# Designing a minibinder for a Methanoregula DUF86 protein

The target is a DUF86 domain-containing protein from Methanoregula sp.

Target sequence: MSGRNTLELIHGILTEITKVSRLIEGYQYEDFYRDEQTYTMVTGCIRNLDTMARQMPTIIQVKYALLPWKELAALEEEVAHADTVTRPGVIWRICTETLPRIQPLVENLIEELEK

Starting design: MSEEERKIYEEYLKELKEIIKRHEKYSFSELIEVLRKKGEEKYADVLQMVVDVAEGKKEVELEELKVMVEVAEEVLEKAEKLLEEEES

In silico complex, binder last:
Amino acid sequence: MSGRNTLELIHGILTEITKVSRLIEGYQYEDFYRDEQTYTMVTGCIRNLDTMARQMPTIIQVKYALLPWKELAALEEEVAHADTVTRPGVIWRICTETLPRIQPLVENLIEELEK
Amino acid sequence: MSEEERKIYEEYLKELKEIIKRHEKYSFSELIEVLRKKGEEKYADVLQMVVDVAEGKKEVELEELKVMVEVAEEVLEKAEKLLEEEES
């Protein structure tokens, strides 16, 4: 995997985060829970984020240790460990709390890499 | 790899070797071991890779080598600090 793939992964992470933000814009939890298409698309974004974080070279993770790489790489496990009743709430928390907190960190990383 | 990229690669490799030379107070196996013992697995993996590349046992992409040069001293110093704390 080339170093150019690393930059592609970082951009991909931001793309998935911003896609989640767009998909749930203006939603309350009840809106999200009722919208099967959005629910499915968000779950896919979370899976993609987990995959991309796991593919990030260890040396990049050490260089940019301020990003919560472990938290990103654990997202799918968090969703998978939730039972059917609690899973929508776990996914909603990821969308409304976890990803918004991470987004500016990823944006700063991209800005730094593109200087 | 182009001829220009090869020259740049060798330049960064030389710098990596110079960084490592400044940190020869402890064996690299000791430094890697203490990082793993203290749960710093990512730092241990990076140090192992840095040593392997500097010794010519492994080749990496140019961009990865540049990042190695950027982080090598921090990783070495972290390991040295942990080893010194263990021995004091």

All structures here are computed, and each verdict on binding is a prediction drawn from those models rather than a measurement.

## G56N + E73D

This mutant is predicted to be tolerated, faring about as well as the starting design. The substitutions give a binder loop glycine an amide side chain and shorten an acid in helix 4. Neither sequence settles convincingly on the target, so there are no contacts to compare. The start remains the working design.

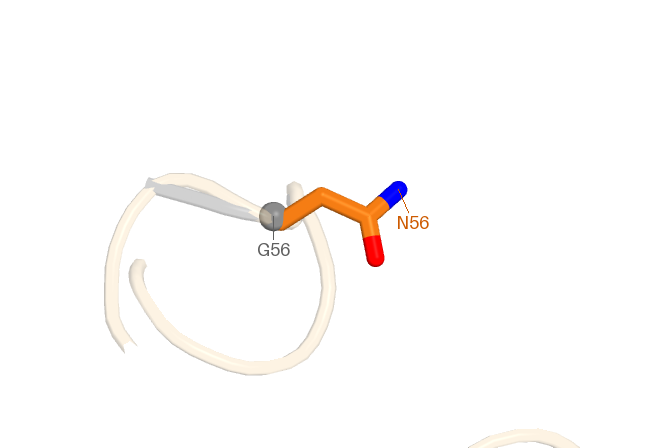
G56N, with the old binder laid onto the new pose and no target residue near enough to draw; close-ups show old side chains in gray, new ones in orange and target residues in blue. Each close-up shows one of several predicted models, with close polar atoms joined by dashes; the text follows the consensus of the predictions, so the two can differ.

## K42Y + V46I

The calculation disfavors this pair. Both substitutions lie in binder helix 3, where a lysine becomes aromatic and a valine gains a carbon. The binding mode stays uncertain, leaving no contacts to explain the decline.

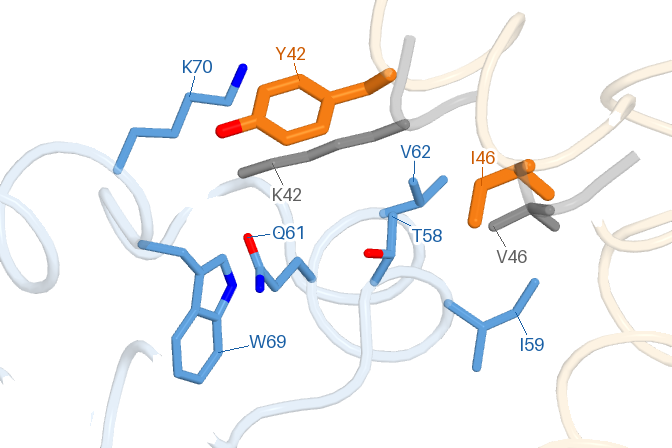
K42Y + V46I, with target T58, I59, Q61, V62, W69 and K70.

## K42H + V75Y

This mutant is predicted to bind more weakly. It puts rings on both helix 3 and helix 4 of the binder, but still has no dependable placement on the target, and the cost cannot be traced to either one.

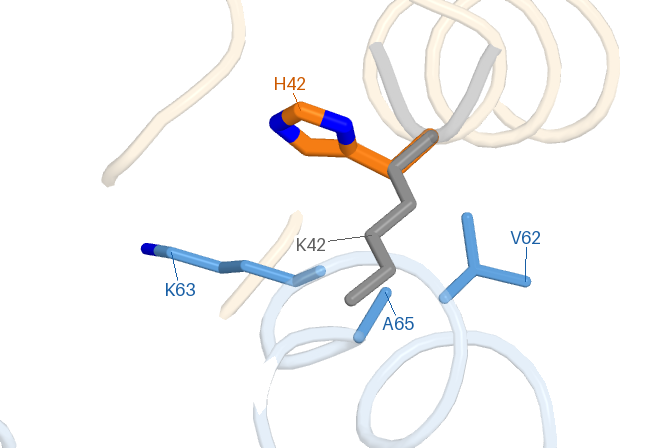
K42H near target V62, K63 and A65, with the old binder laid onto the new pose.

## K42I + V71Q

These substitutions are predicted to impair binding. Binder helix 3 trades a charge for a branched hydrocarbon, while helix 4 trades a hydrocarbon for an amide. The model again offers no reliable interface to interpret.

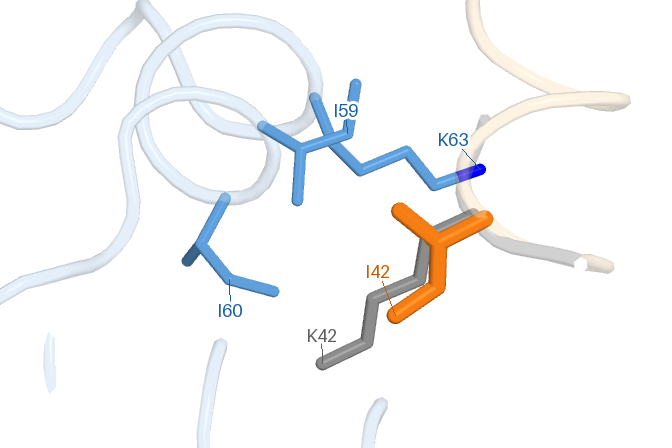
K42I near target I59, I60 and K63, with the old binder laid onto the new pose.

## K42A + E64D

The modelled interface improves, and this mutant becomes the working design. A credible pose now appears, with binder helices 3 and 4 against the target helix that runs through T58 to K63. Binder A42 grazes target T58, Q61 and V62, while binder D64 lightly meets target M1 and I59.

Such faint contacts suggest that the benefit comes from making room, since both side chains are shorter than before. Either substitution could be responsible.

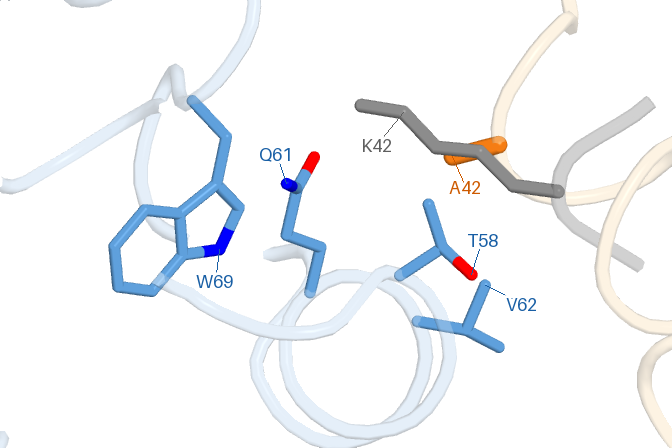
K42A, with target T58, Q61, V62 and W69.

## V67F + M68W

This pair is predicted to be severely damaging. In the working design, binder V67 rests against target I59 and K63, and binder M68 also leans on I59. With large aromatics at these neighboring helix 4 positions, the pose is no longer reliable. Rigid rings may be too bulky for the space around target I59.

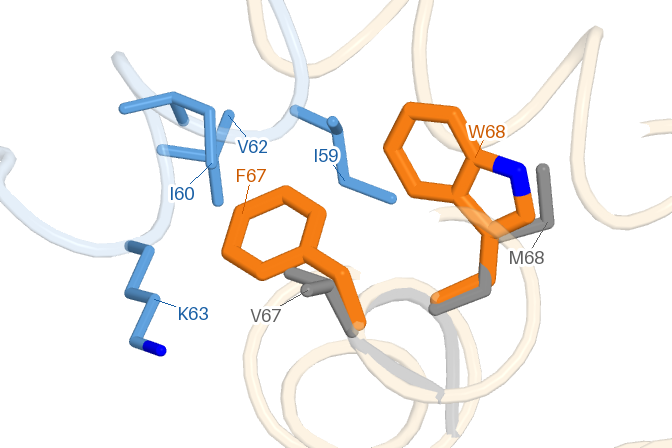
V67F + M68W laid onto the earlier design's pose, with target I59, I60, V62 and K63.

## D64L + V67Q

The calculation disfavors this mutant, which docks differently. Binder position 64 leaves its light contact with target M1 and I59 and, as leucine, lies against V62 and A65. Binder position 67 leaves target I59 and K63 and, as glutamine, meets T58 and hydrogen-bonds to Q61.

Swapping the polar and nonpolar character of these positions plausibly encourages the rearrangement. A new hydrogen bond need not be a gain when it comes with a different pose.

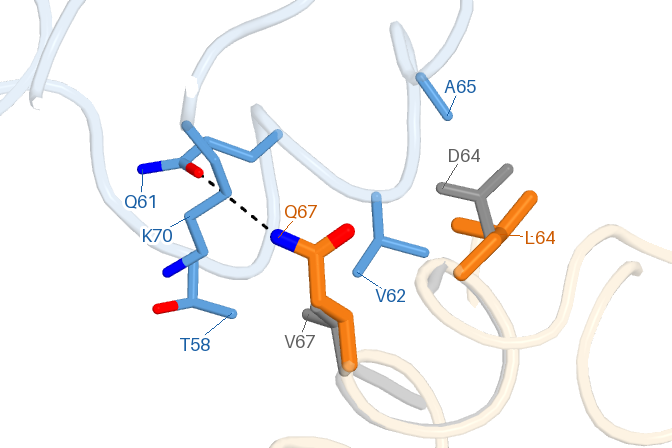
D64L + V67Q with target T58, Q61, V62, A65 and K70, the old binder laid onto the new pose.

## A42E + D45G

Binding is predicted to weaken, and the pose becomes uncertain. Binder A42 sits at the edge of target T58, Q61 and V62, and binder D45 lies against T58. Glutamate puts a long, charged side chain back at 42, while glycine removes the side chain at 45 and may loosen helix 3.

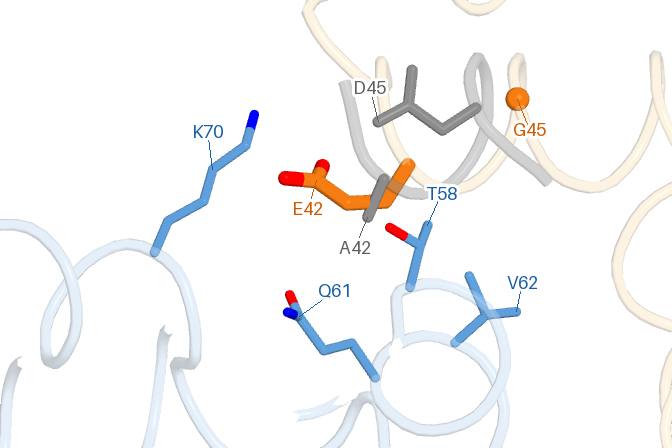
A42E + D45G, with target T58, Q61, V62 and K70.

## D45E + K81R

This pair is predicted to be advantageous and is carried forward. Binder E45 keeps the aspartate's contact with target T58 and adds a hydrogen bond to it, perhaps because the extra methylene extends the carboxylate's reach. Binder position 81, in helix 4, has no consistent target contact as lysine or arginine. That makes D45E the likelier contributor, although it is not tested alone.

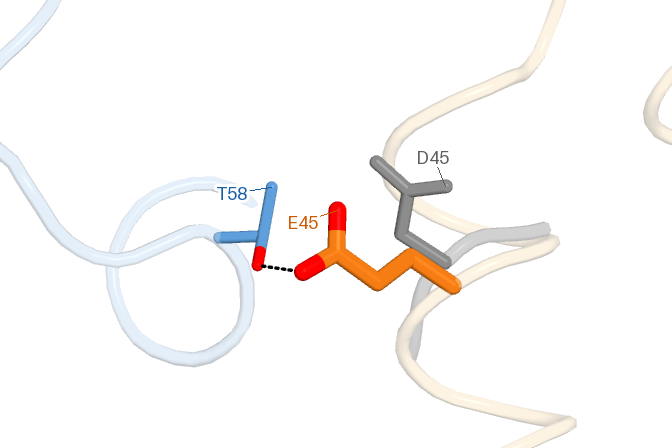
D45E beside target T58.

## A42L + M68Q

The modelled interface deteriorates sharply, leaving no trustworthy pose. Leucine adds bulk where binder A42 just reaches target T58, Q61 and V62. Glutamine puts a polar amide where binder M68 meets the hydrocarbon of target I59. Crowding and a poorer nonpolar match are both plausible causes.

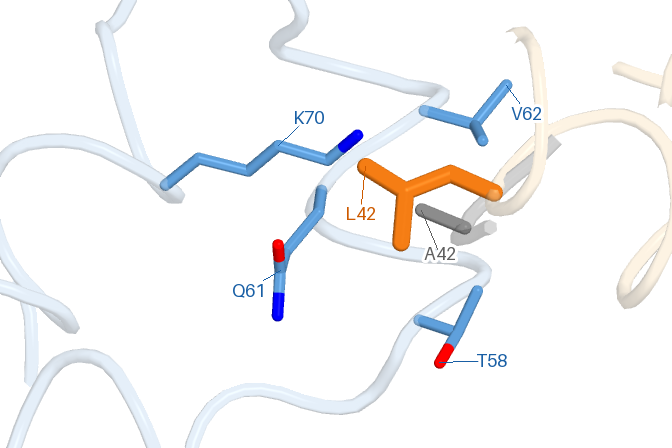
A42L, with target T58, Q61, V62 and K70.

## G39A + V46Q

This mutant is predicted to bind far more weakly, and its placement is uncertain. Binder V46 nestles among target T58, I59 and V62, a largely nonpolar patch that would offer a buried amide few partners. Binder G39, in a loop, hydrogen-bonds through its backbone to target K70. Alanine has the same backbone groups but may resist the loop shape that presents them.

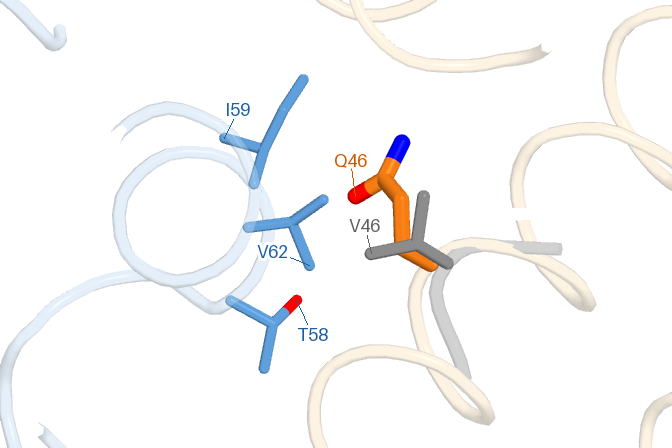
V46Q, with target T58, I59 and V62.

## Y43D + V67F

The calculation strongly disfavors these substitutions, and no clear binding mode survives. Binder Y43, in helix 3, covers target V62, and aspartate replaces that ring with a small charged group. Phenylalanine again displaces the binder valine beside target I59 and K63. Both mutants carrying V67F fare very poorly, which casts suspicion on it, though each has a second substitution that could be to blame.

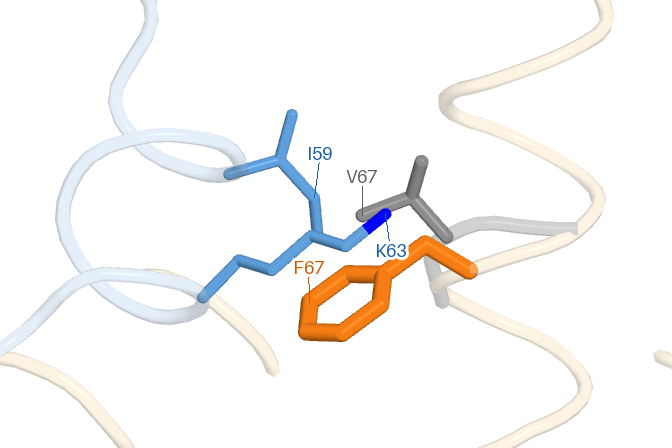
V67F, with target I59 and K63.

## Y43W + V67I

Tighter binding is predicted, and both substitutions enter the working design. Binder W43 keeps the tyrosine's contact with target V62 and extends to A65. Binder I67 holds the same partners as valine, target I59 and K63, and binder A42 now sits more firmly against target T58.

A broader ring and one extra aliphatic carbon appear to fill out the existing interface, though their shares of the gain cannot be separated.

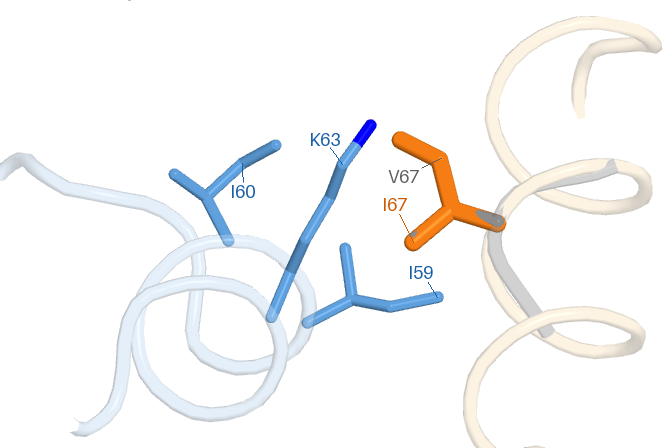
V67I, with target I59, I60 and K63.

## E45N + V75W

This mutant is predicted to impair binding severely, with no dependable pose. Asparagine shortens and neutralizes binder E45, which lies against target T58. Binder V75 only brushes target V62, but a light contact does not guarantee spare room, and tryptophan may crowd the interface or the binder's own helices.

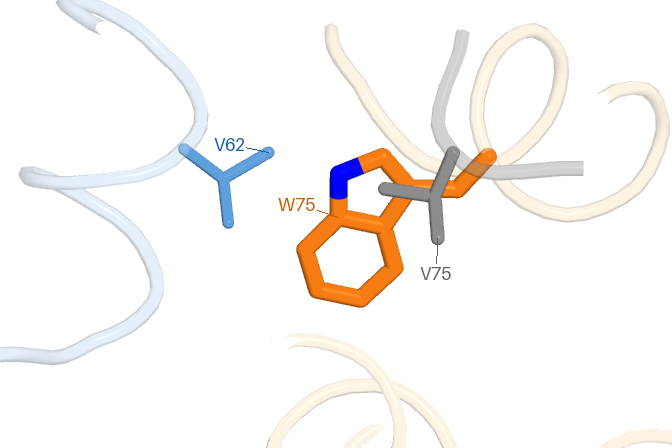
V75W beside target V62.

## E45Q + V71A

The calculation finds this pair highly damaging and can no longer place the binder reliably. Glutamine keeps the length of binder E45, next to target T58, but drops its charge. Alanine trims binder V71, which sits against target V62 and K63, and probably leaves a gap. That lost packing is an attractive explanation, but the charge may matter too.

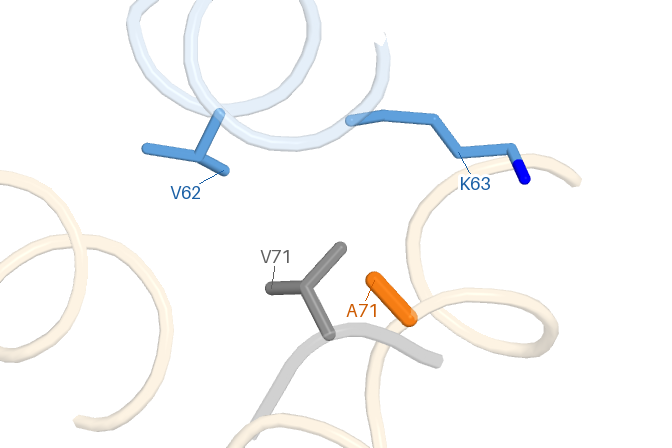
V71A, with target V62 and K63.

## W43F + I67N

Weaker binding is predicted, although the binder stays docked. Binder F43 still reaches target V62 and A65, as tryptophan does. Binder N67 stays against target I59 and exchanges packing with K63 for a hydrogen bond to it, while binder A42 loses its firm contact with target T58.

The new bond apparently does not repay the reduction in nonpolar surface. Asparagine is also a poor helix former, which may add to the cost.

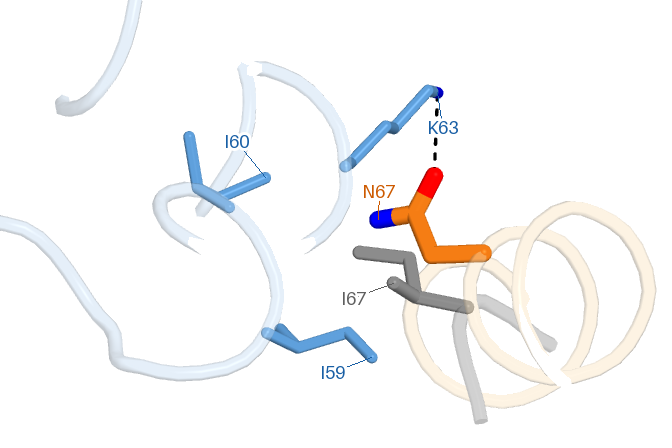
I67N, with target I59, I60 and K63.

## E45A + E63A

The modelled interface deteriorates greatly, and the pose loses its definition. Binder E45 contacts target T58, while binder E63, in helix 4, lies along target M1 and S2 and hydrogen-bonds to the S2 backbone. Alanine can supply neither the reach nor the polar end of these glutamates, so the mutant probably gives up support at both edges of the interface.

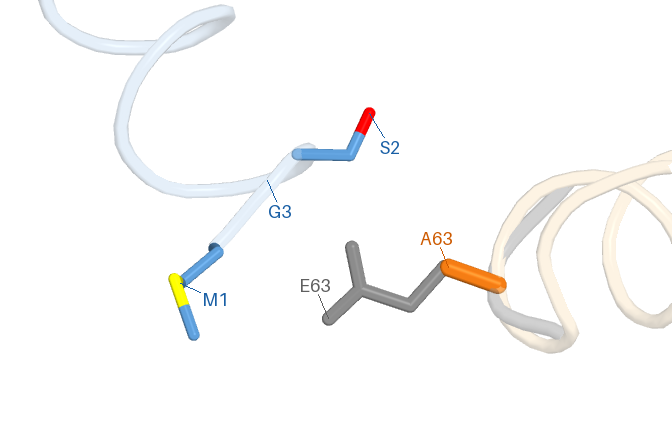
E63A laid onto the earlier design's pose, with target M1, S2 and G3.

## E63K + M68W

This mutant is predicted to bind much more weakly and has no convincing pose. Lysine cannot accept the backbone hydrogen bond that binder E63 takes from target S2, and its positive charge may suit the target's N-terminus poorly. Tryptophan again enlarges binder position 68 beside target I59. Either change could account for the loss.

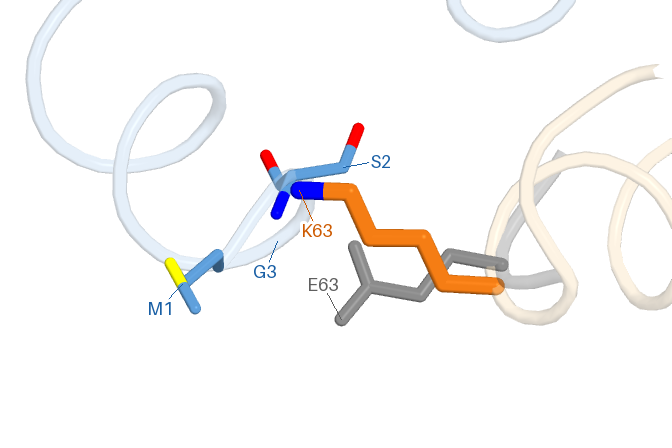
E63K laid onto the earlier design's pose, with target M1, S2 and G3.

## M68L + L76F

The calculation favors this pair, and it becomes the working design. Binder L68 only skims target I59, where methionine makes fuller contact, and binder position 76 has no lasting target contact before or after. The contacts therefore do not explain the gain. Better packing within the binder around helix 4 is possible, but unproven.

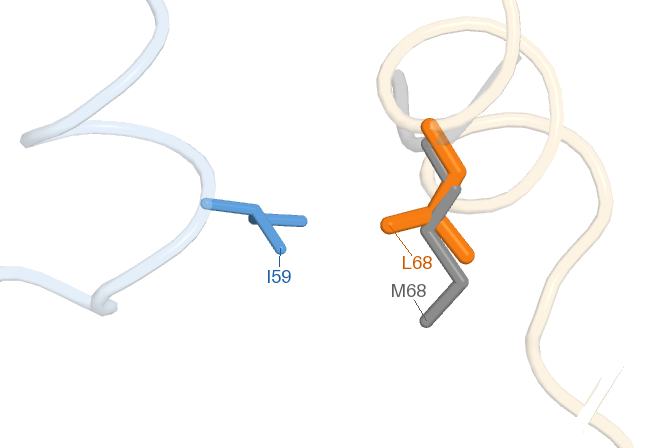
M68L beside target I59.

## The resulting design

The best design overall carries K42A + Y43W + D45E + E64D + V67I + M68L + L76F + K81R. It is predicted to bind far more tightly than the start, with a confidently modelled interface.

Final sequence: MSEEERKIYEEYLKELKEIIKRHEKYSFSELIEVLRKKGEEAWAEVLQMVVDVAEGKKEVELEDLKILVEVAEEVFEKAERLLEEEES

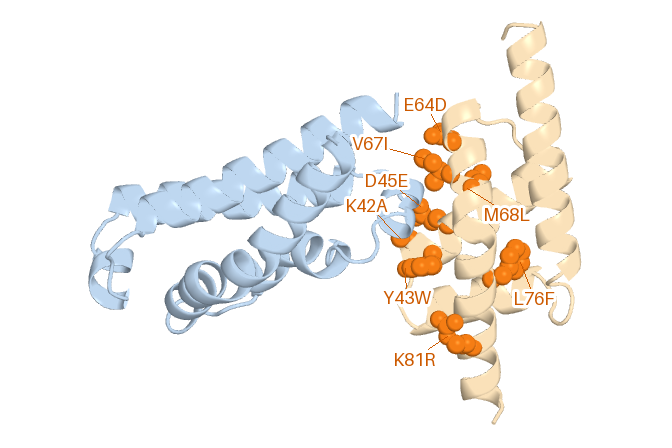
The whole final complex, with the target in pale blue, the binder in pale orange and side chains that differ from the start as orange spheres.

## What this target wants from a binder

The predictions favor a close, mostly nonpolar fit of binder helices 3 and 4 around target T58, I59, V62 and K63. On helix 3, they favor a small A42 against target T58 and a broad aromatic W43 over target V62 and A65. Binder V46 meets target T58, I59 and V62, with binder M49 also covering I59. On helix 4, medium-sized branched side chains suit the site: binder I67 against target I59 and K63, and binder V71 against target V62 and K63. Leucine is the preferred residue seen at binder position 68, despite making little contact.

Acidic residues line the edges in the final model. Binder E45 rests on target T58, and the short D64 on target I59. Binder E63 hydrogen-bonds to the target's N-terminal backbone, now at G3, and binder E70 forms a salt bridge with target K63. Binder M49 and E70 are never varied, so their importance is inferred from the structure alone.

The calculations disfavor mutants with larger residues at binder position 42, aromatics at 67, 68 or 75, or polar side chains at 46, 67, 68 or 71. They also disfavor those that shrink W43 or V71, or remove the acid at 45, 63 or 64. Because every mutant pairs two substitutions, these preferences are patterns rather than isolated effects. Overall, the predictions favor modest adjustments that preserve the packing around the target helix over added bulk or a hydrogen bond gained at that packing's expense.